Designing a minibinder against a DUF2155 protein

The target is a DUF2155 domain-containing protein from Alphaproteobacteria, and its sequence here may represent a single domain. The site is a stretch of beta sheet with adjoining loops and a segment near the C-terminus.

The target sequence is: MTFDSLLSNEIIKGEGIVLRVLNKITTQKVYIVMPLSQKLELDNSEIIIYSCLRIENEGIPDEIALMKHTRRNENKSKDFLGWIFRSSKYLNSPTNPIFDFKLEECLIKDPIFMKELRTYQK

The starting binder, 88 residues long, is: MEKEVSEIVESNGKKFRVTAVKDEDGEEYFVIRRIPSEDDDDEGYFMAVFPPPDDLDDAGIDFVAELFGGLEADILKAAAKRLAKALQ

The binder lays its fourth strand along the target's sheet, where Met47 and Val49 form backbone hydrogen bonds with target Val33 and Tyr31, and its first helix rests nearby. All structures and binding effects are computed, and only experiment could confirm them. Every replacement is made in the binder, and each mutant is built from and compared with the best design so far.

The first mutant changes arginine 33 to lysine, glycine 60 to serine and leucine 67 to isoleucine. Arg33, in the third strand, has no steady contact; in the helix, Gly60 grazes target Gln28 and Leu67 packs on target Val30 and Ile32. The set is predicted to be tolerated, with no clear gain, and is not kept. The pose shifts, Ser60 hydrogen bonds to target Gln28 and Ile67 meets target Ile32, Leu40 and Leu42. Packing lost at binder Phe46 and Met47 may offset these gains.

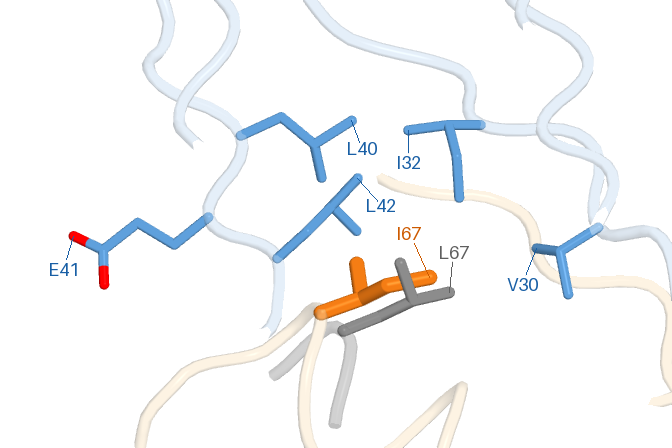
Leucine 67 to isoleucine near target Val30, Ile32, Leu40 and Leu42, with the old side chain gray, the new one orange and target residues blue. Throughout, dashed lines are the polar contacts of just the one model drawn; the text counts only contacts that most of the models share.

Next, glycine 60 goes to leucine and glycine 69, a loop residue without steady contact, to lysine. Predicted binding is stronger, and both replacements are carried forward. Leu60 packs on target Gln28, which glycine only brushed, and Lys69 forms a salt bridge with target Glu41. Either the added surface or the charge pairing could be responsible.

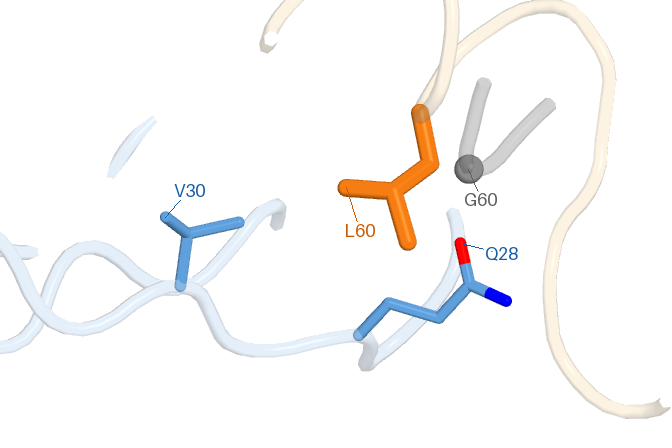
Glycine 60 to leucine, beside target Gln28 and Val30.

Methionine 47 to asparagine is combined with leucine 60 to serine. The old side chains pack on target Val33 and Gln28, respectively. The pair is predicted to be damaging. Asn47 keeps the backbone bond but packs on target Leu117 instead, while Ser60 hydrogen bonds to target Gln28. Small polar groups probably make up poorly for the nonpolar surface removed.

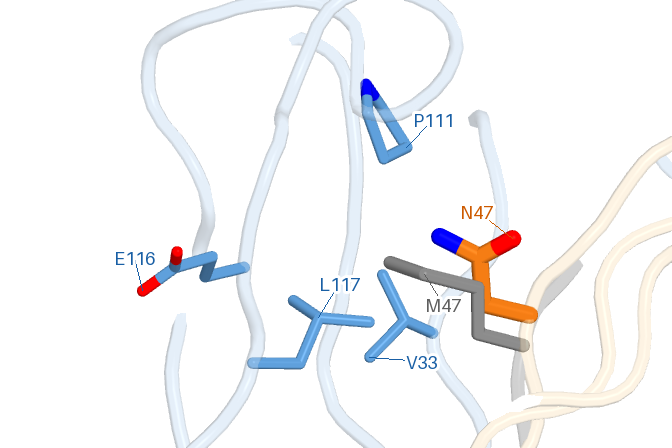
Methionine 47 to asparagine, with target Val33, Pro111 and Leu117.

Three helix positions change together: phenylalanine 63 to tyrosine, glutamate 66 to alanine and leucine 67 to arginine. Phe63 packs on target Val21, Val30, Leu42 and Phe99, Leu67 lightly touches the same patch, and Glu66 lies near the like-charged target Asp43. Predicted binding is far weaker. No reliable pose emerges, so the cause is uncertain, although a hydroxyl and a positive charge would be costly to bury on this hydrophobic surface.

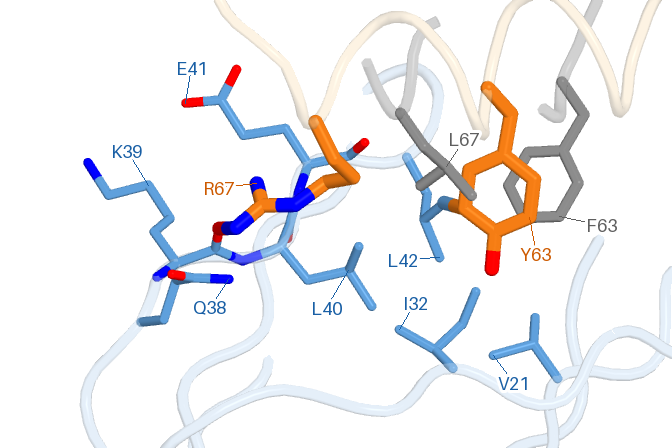
Phenylalanine 63 to tyrosine and leucine 67 to arginine, with target Val21, Ile32, Leu40 and Leu42.

Another mutant alters the helix residues facing target Gln28 and the hydrophobic patch, taking leucine 60 to serine, phenylalanine 63 to glutamate and leucine 67 to isoleucine. These replacements are predicted to be damaging. Ile67 packs on target Leu42, but Ser60 and Glu63 make no steady contact. Exchanging the ring for a carboxylate is the likeliest cause, since the other two replacements were tolerated earlier.

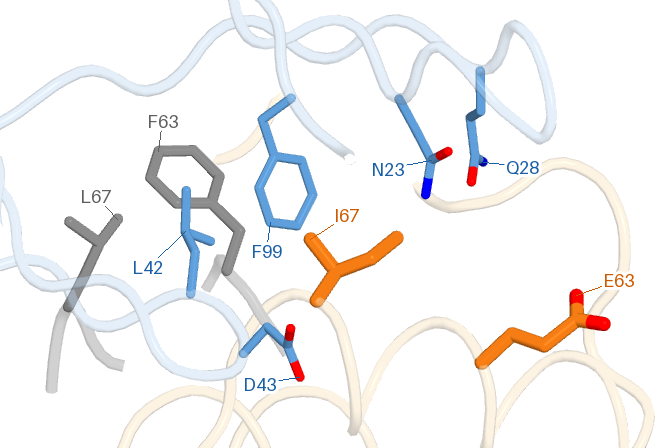
Leucine 67 to isoleucine and phenylalanine 63 to glutamate near target Asn23, Leu42 and Phe99, with the old binder overlaid on the new pose.

In the third strand, glutamate 28, whose backbone hydrogen bonds to target Gln121, is changed to aspartate. Predicted binding weakens. That bond disappears, as does some packing by binder Phe46, Phe63 and Lys69. Aspartate suits beta strands less well than glutamate, so the effect may act through the binder's own shape.

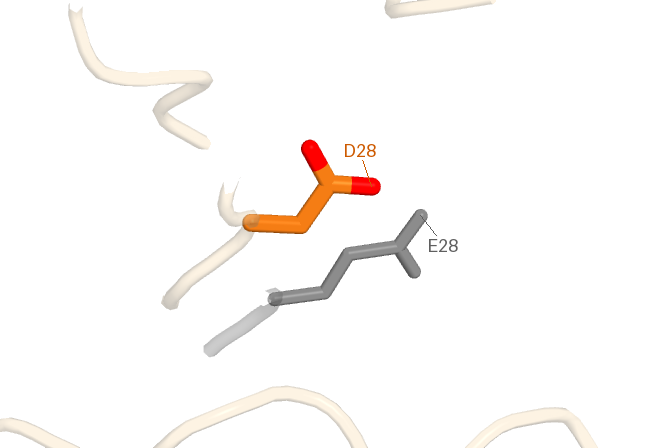
Glutamate 28 to aspartate, with no target residue close enough to draw.

Glutamate 2 to glutamine accompanies arginine 33 to isoleucine. Glu2, in a loop, has no steady contact, whereas Arg33 now hydrogen bonds to the backbone of target Ile112 and Met114. The mutant has weaker predicted binding. Neither new residue engages the target, and isoleucine's inability to donate side-chain hydrogen bonds is a plausible explanation.

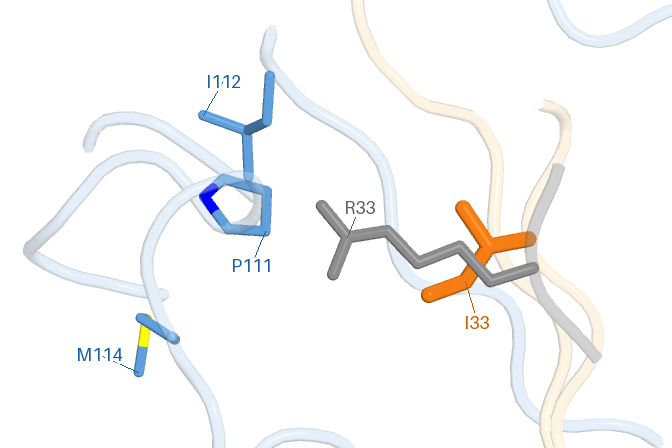
Arginine 33 to isoleucine, with target Pro111, Ile112 and Met114.

The residues that pair with target Val33 and Tyr31 are replaced together, methionine 47 to asparagine and valine 49 to glutamine. This is predicted to be severely damaging. Both pairing bonds survive and Gln49 adds hydrogen bonds to target Arg118, Tyr120 and Gln121, though binder Tyr45 loses its bond to target Gln38. The contacts hardly explain so large a loss; polar side chains may destabilize the strand.

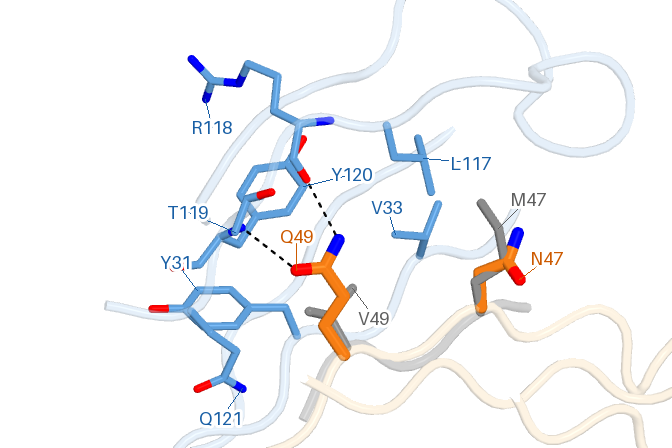
Valine 49 to glutamine and methionine 47 to asparagine, with target Tyr31, Val33, Arg118, Tyr120 and Gln121.

The next mutant takes tyrosine 45 to lysine, alanine 48 to lysine and leucine 60 to serine. Tyr45, in the loop before the pairing strand, touches target Gln38 and Ile112; Ala48, within that strand, grazes target Val30, Tyr31 and Ile32; and Leu60 packs on target Gln28. Predicted binding falls sharply. The pose shifts, and Lys48 takes over from Met47 the backbone bond to target Val33. The strand appears to slip, perhaps because a long charged side chain cannot fit where alanine sat.

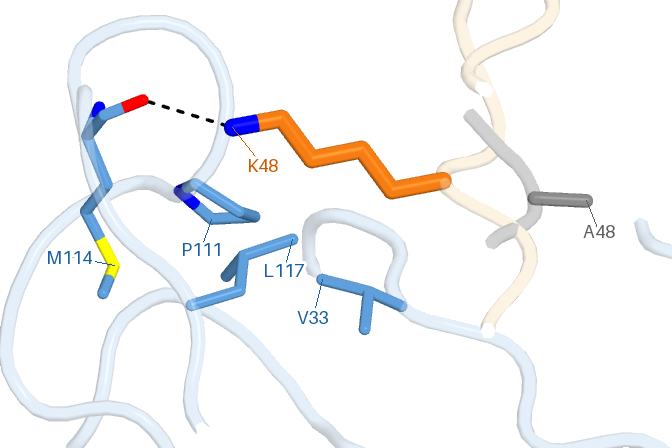
Alanine 48 to lysine near target Val33, Met114 and Leu117, with the old binder overlaid on the new pose.

Alanine 48 to lysine is also tested with glutamate 28 to proline and tyrosine 45 to histidine, the latter two at positions that bond to target Gln121 and Gln38. The combination is predicted to be damaging. Pro28 has no steady contact, His45 packs on target Met34 and Gln38, and Lys48 pairs with target Tyr31. Again the pose moves and Met47 loses its pairing, which casts suspicion on Lys48 without isolating it.

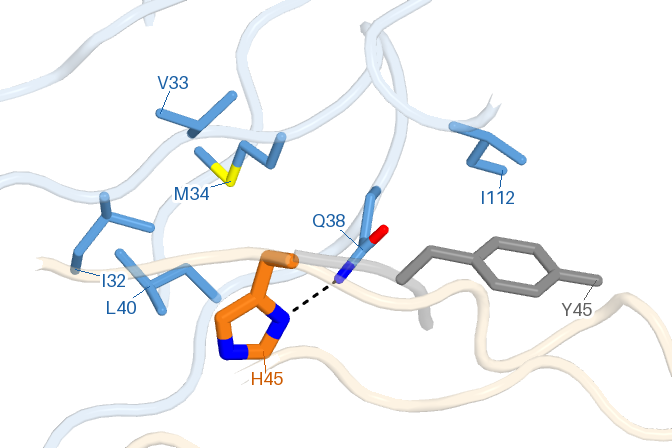
Tyrosine 45 to histidine, with target Ile32, Met34, Gln38 and Ile112.

Leucine 60 to tyrosine and phenylalanine 63 to valine alter the side chains lying over target Gln28 and the hydrophobic patch. Predicted binding is weaker. In a shifted pose, Tyr60 reaches target Val30, but Val63 no longer packs on target Val21, Leu42 or Phe99. A ring one turn away apparently cannot stand in for the ring at 63.

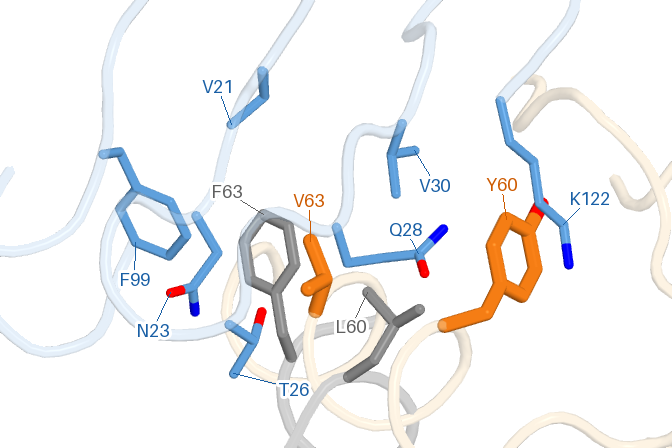
Phenylalanine 63 to valine and leucine 60 to tyrosine, with target Val21, Gln28, Val30 and Phe99.

Phenylalanine 46, a loop residue on target Ile32 and Met34, goes to methionine, while methionine 47, on target Val33, goes to isoleucine. Both together are predicted to be tolerated, and the best design so far stands. Met46 packs on target Ile32 and Leu40, and Ile47 retains the backbone bond while touching target Leu117. These positions seem to accept more than one hydrophobic shape.

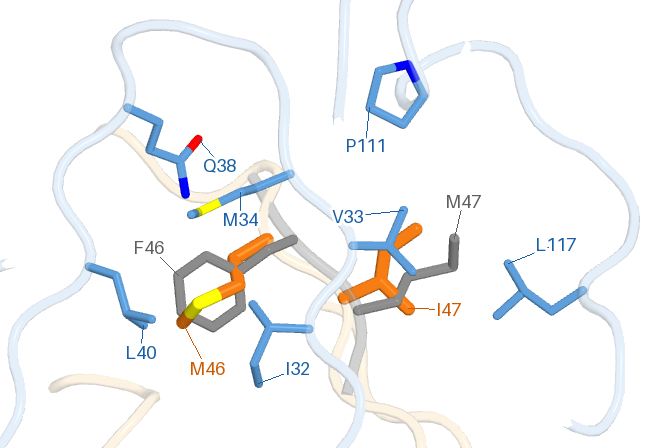
Methionine 47 to isoleucine and phenylalanine 46 to methionine, with target Ile32, Val33, Leu40 and Leu117.

Methionine 47 to arginine is paired with lysine 69 to glycine, affecting the contacts with target Val33 and Glu41. The prediction is of much weaker binding. No dependable pose is found. Because the starting design docked with Gly69, the charge introduced into the pairing strand is the likelier cause.

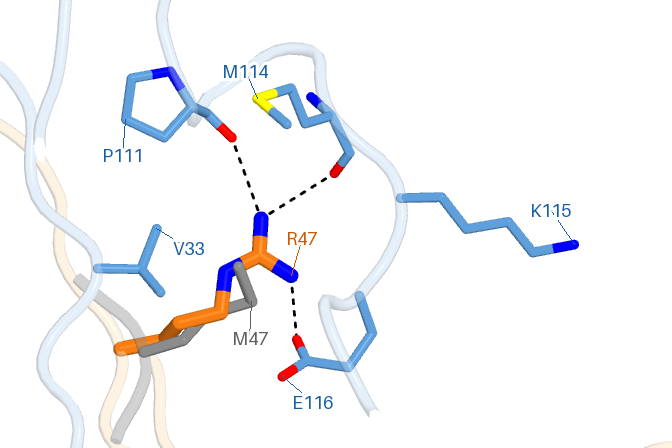
Methionine 47 to arginine, with target Val33, Pro111, Met114 and Glu116.

Leucine 67, which only brushes target Val30, Ile32 and Leu40 through Leu42, is changed to phenylalanine. This single replacement is predicted to be advantageous and joins the best design so far. Phe67 packs on target Val21, Val30, Ile32, Leu40 and Leu42, while binder Phe63 gives up target Leu42 and gains Asn23, Gln28 and Lys29. The larger ring evidently fills hydrophobic space that leucine left open.

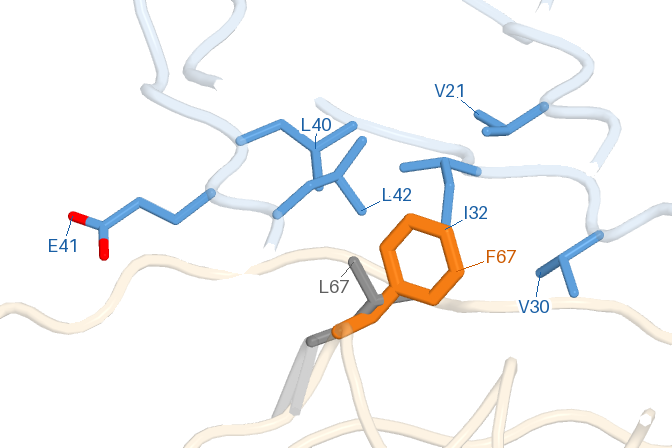
Leucine 67 to phenylalanine, among target Val21, Val30, Ile32, Leu40 and Leu42.

Tyrosine 29 to tryptophan comes with phenylalanine 46 to valine. Tyr29, in the third strand, hydrogen bonds to the backbone of target Leu117, and Phe46 packs on target Ile32, Met34 and Leu40. Predicted binding is essentially unchanged, and neither is kept. Trp29 has no steady contact and Val46 touches only lightly, suggesting that the original contacts are dispensable.

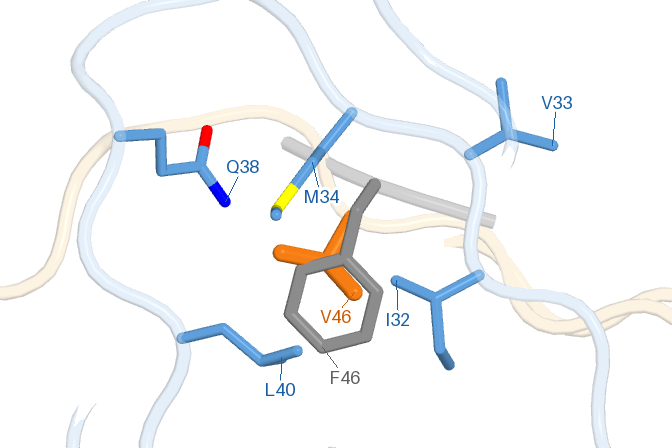
Phenylalanine 46 to valine, with target Ile32, Met34 and Leu40.

Glutamate 66, the helix residue near target Asp43, is shortened to aspartate. The replacement is predicted to be highly damaging. Asp66 merely grazes target Glu41, Leu42 and Asp43. It may hold its charge awkwardly near these acids or weaken the helix, but the contacts do not account for the size of the effect.

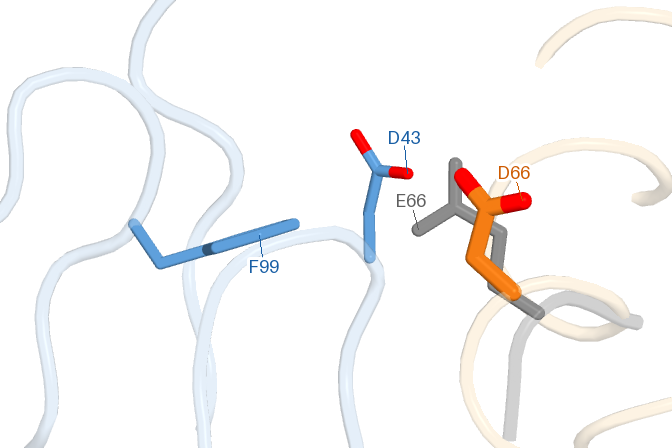
Glutamate 66 to aspartate, with target Asp43 and Phe99.

A further mutant takes tyrosine 45 to valine, aspartate 57 to glutamate and glutamate 66 to glycine. Tyr45 touches target Gln38 and Ile112, the loop residue Asp57 hydrogen bonds to target Gln28, and Glu66 faces target Asp43. The set is predicted to be tolerated but is not adopted. Val45 packs on target Ile32, Glu57 preserves the hydrogen bond, and binder Gly44 takes up the bond to target Gln38. Glycine also disfavors helices, so helix weakening alone seems a poor explanation for the aspartate result at 66.

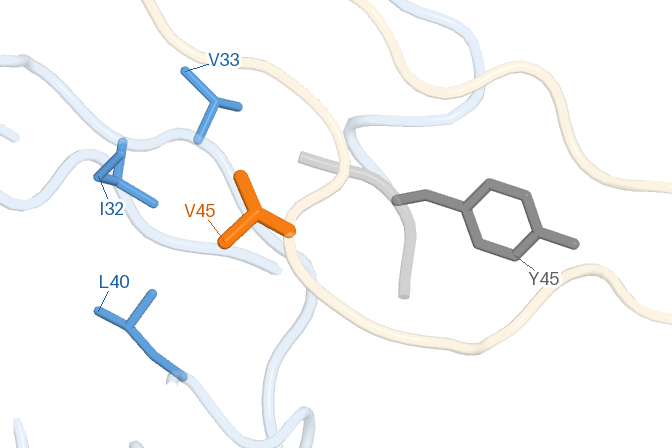
Tyrosine 45 to valine near target Ile32, Val33 and Leu40, with the old binder overlaid on the new pose.

Glycine 44 to glutamine, alanine 48 to valine and isoleucine 61 to valine are made together. Gly44, in a loop, grazes target Gln38, Ala48 grazes target Val30 through Ile32, and Ile61, in the helix, has no steady contact. Predicted binding is far stronger, and all three are carried forward. Val48 packs on target Val30 and Ile32, while contacts at 44 and 61 are unchanged; binder Arg33, Glu43 and Tyr45 also gain contacts. Valine suits both a strand and a hydrophobic surface, making Val48 the most plausible contributor, though it is not tested alone.

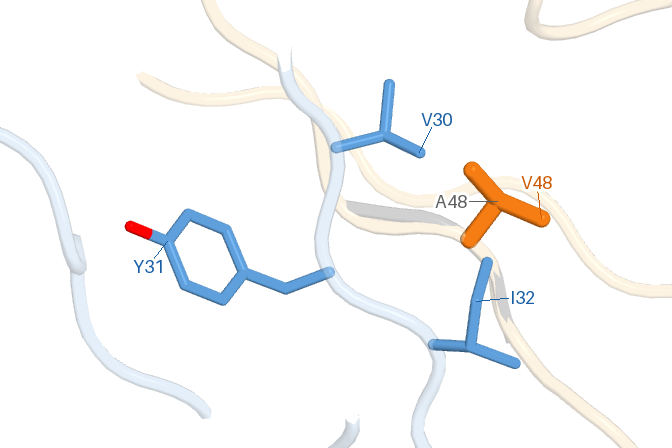
Alanine 48 to valine, with target Val30, Tyr31 and Ile32.

Phenylalanine 46 to tyrosine is combined with phenylalanine 63 to glutamine. Phe46 covers target Ile32, Met34, Gln38 and Leu40, and Phe63 covers target Val21, Asn23, Gln28, Val30 and Phe99. The pair is predicted to be damaging. Tyr46 keeps the same partners, but Gln63 offers just a hydrogen bond to target Asn23, and binder Ala59 and Glu66 lose contacts. The missing ring at 63 probably explains the decline.

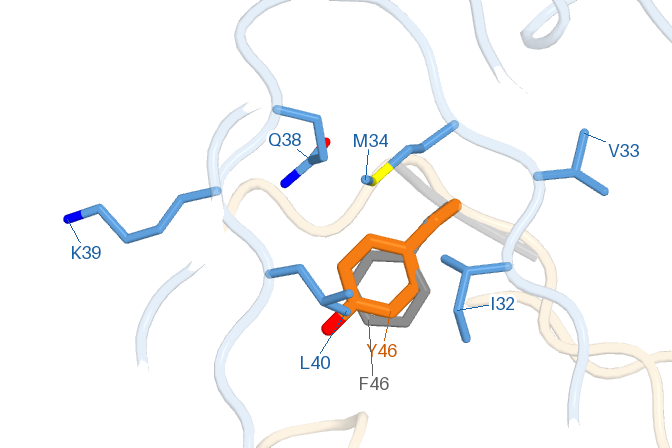
Phenylalanine 46 to tyrosine, with target Ile32, Met34, Gln38 and Leu40.

The best design overall carries Gln44, Val48, Leu60, Val61, Phe67 and Lys69. Its interface is modelled with confidence, and its predicted binding is far stronger than that of the starting binder.

Its sequence is: MEKEVSEIVESNGKKFRVTAVKDEDGEEYFVIRRIPSEDDDDEQYFMVVFPPPDDLDDALVDFVAEFFKGLEADILKAAAKRLAKALQ

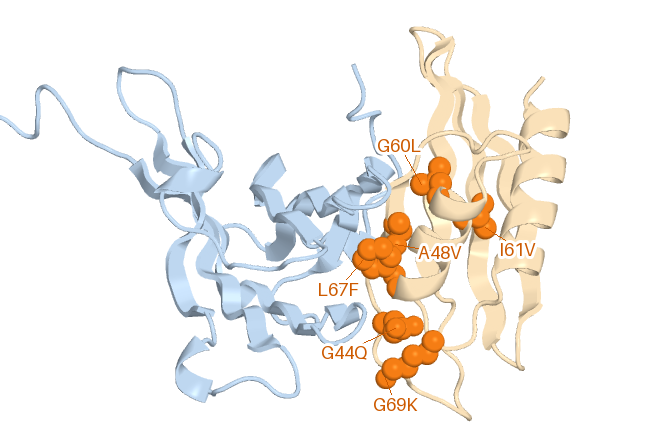
The final complex, with the target pale blue, the binder pale orange and side chains that differ from the start as orange spheres.

The predictions favor a binder that pairs a strand with target Tyr31 and Val33 and covers the hydrophobic surface formed by target Val21, Val30, Ile32, Leu40, Leu42 and Phe99. On the binder's strand, they favor nonpolar side chains: methionine or isoleucine at 47 and valine at 48 and 49. On its helix, they favor phenylalanine at 63 and 67, with leucine at 60 against target Gln28. Binder Glu28 and Arg33 appear worth retaining, while positions 29, 45 and 46 allow more variety, and the Lys69 salt bridge does not persist in the final model. The replacements to avoid are polar or charged residues at 47 to 49, charge at 67, small or polar residues at 63, and aspartate at 28 or 66, although only the two aspartates were tested singly.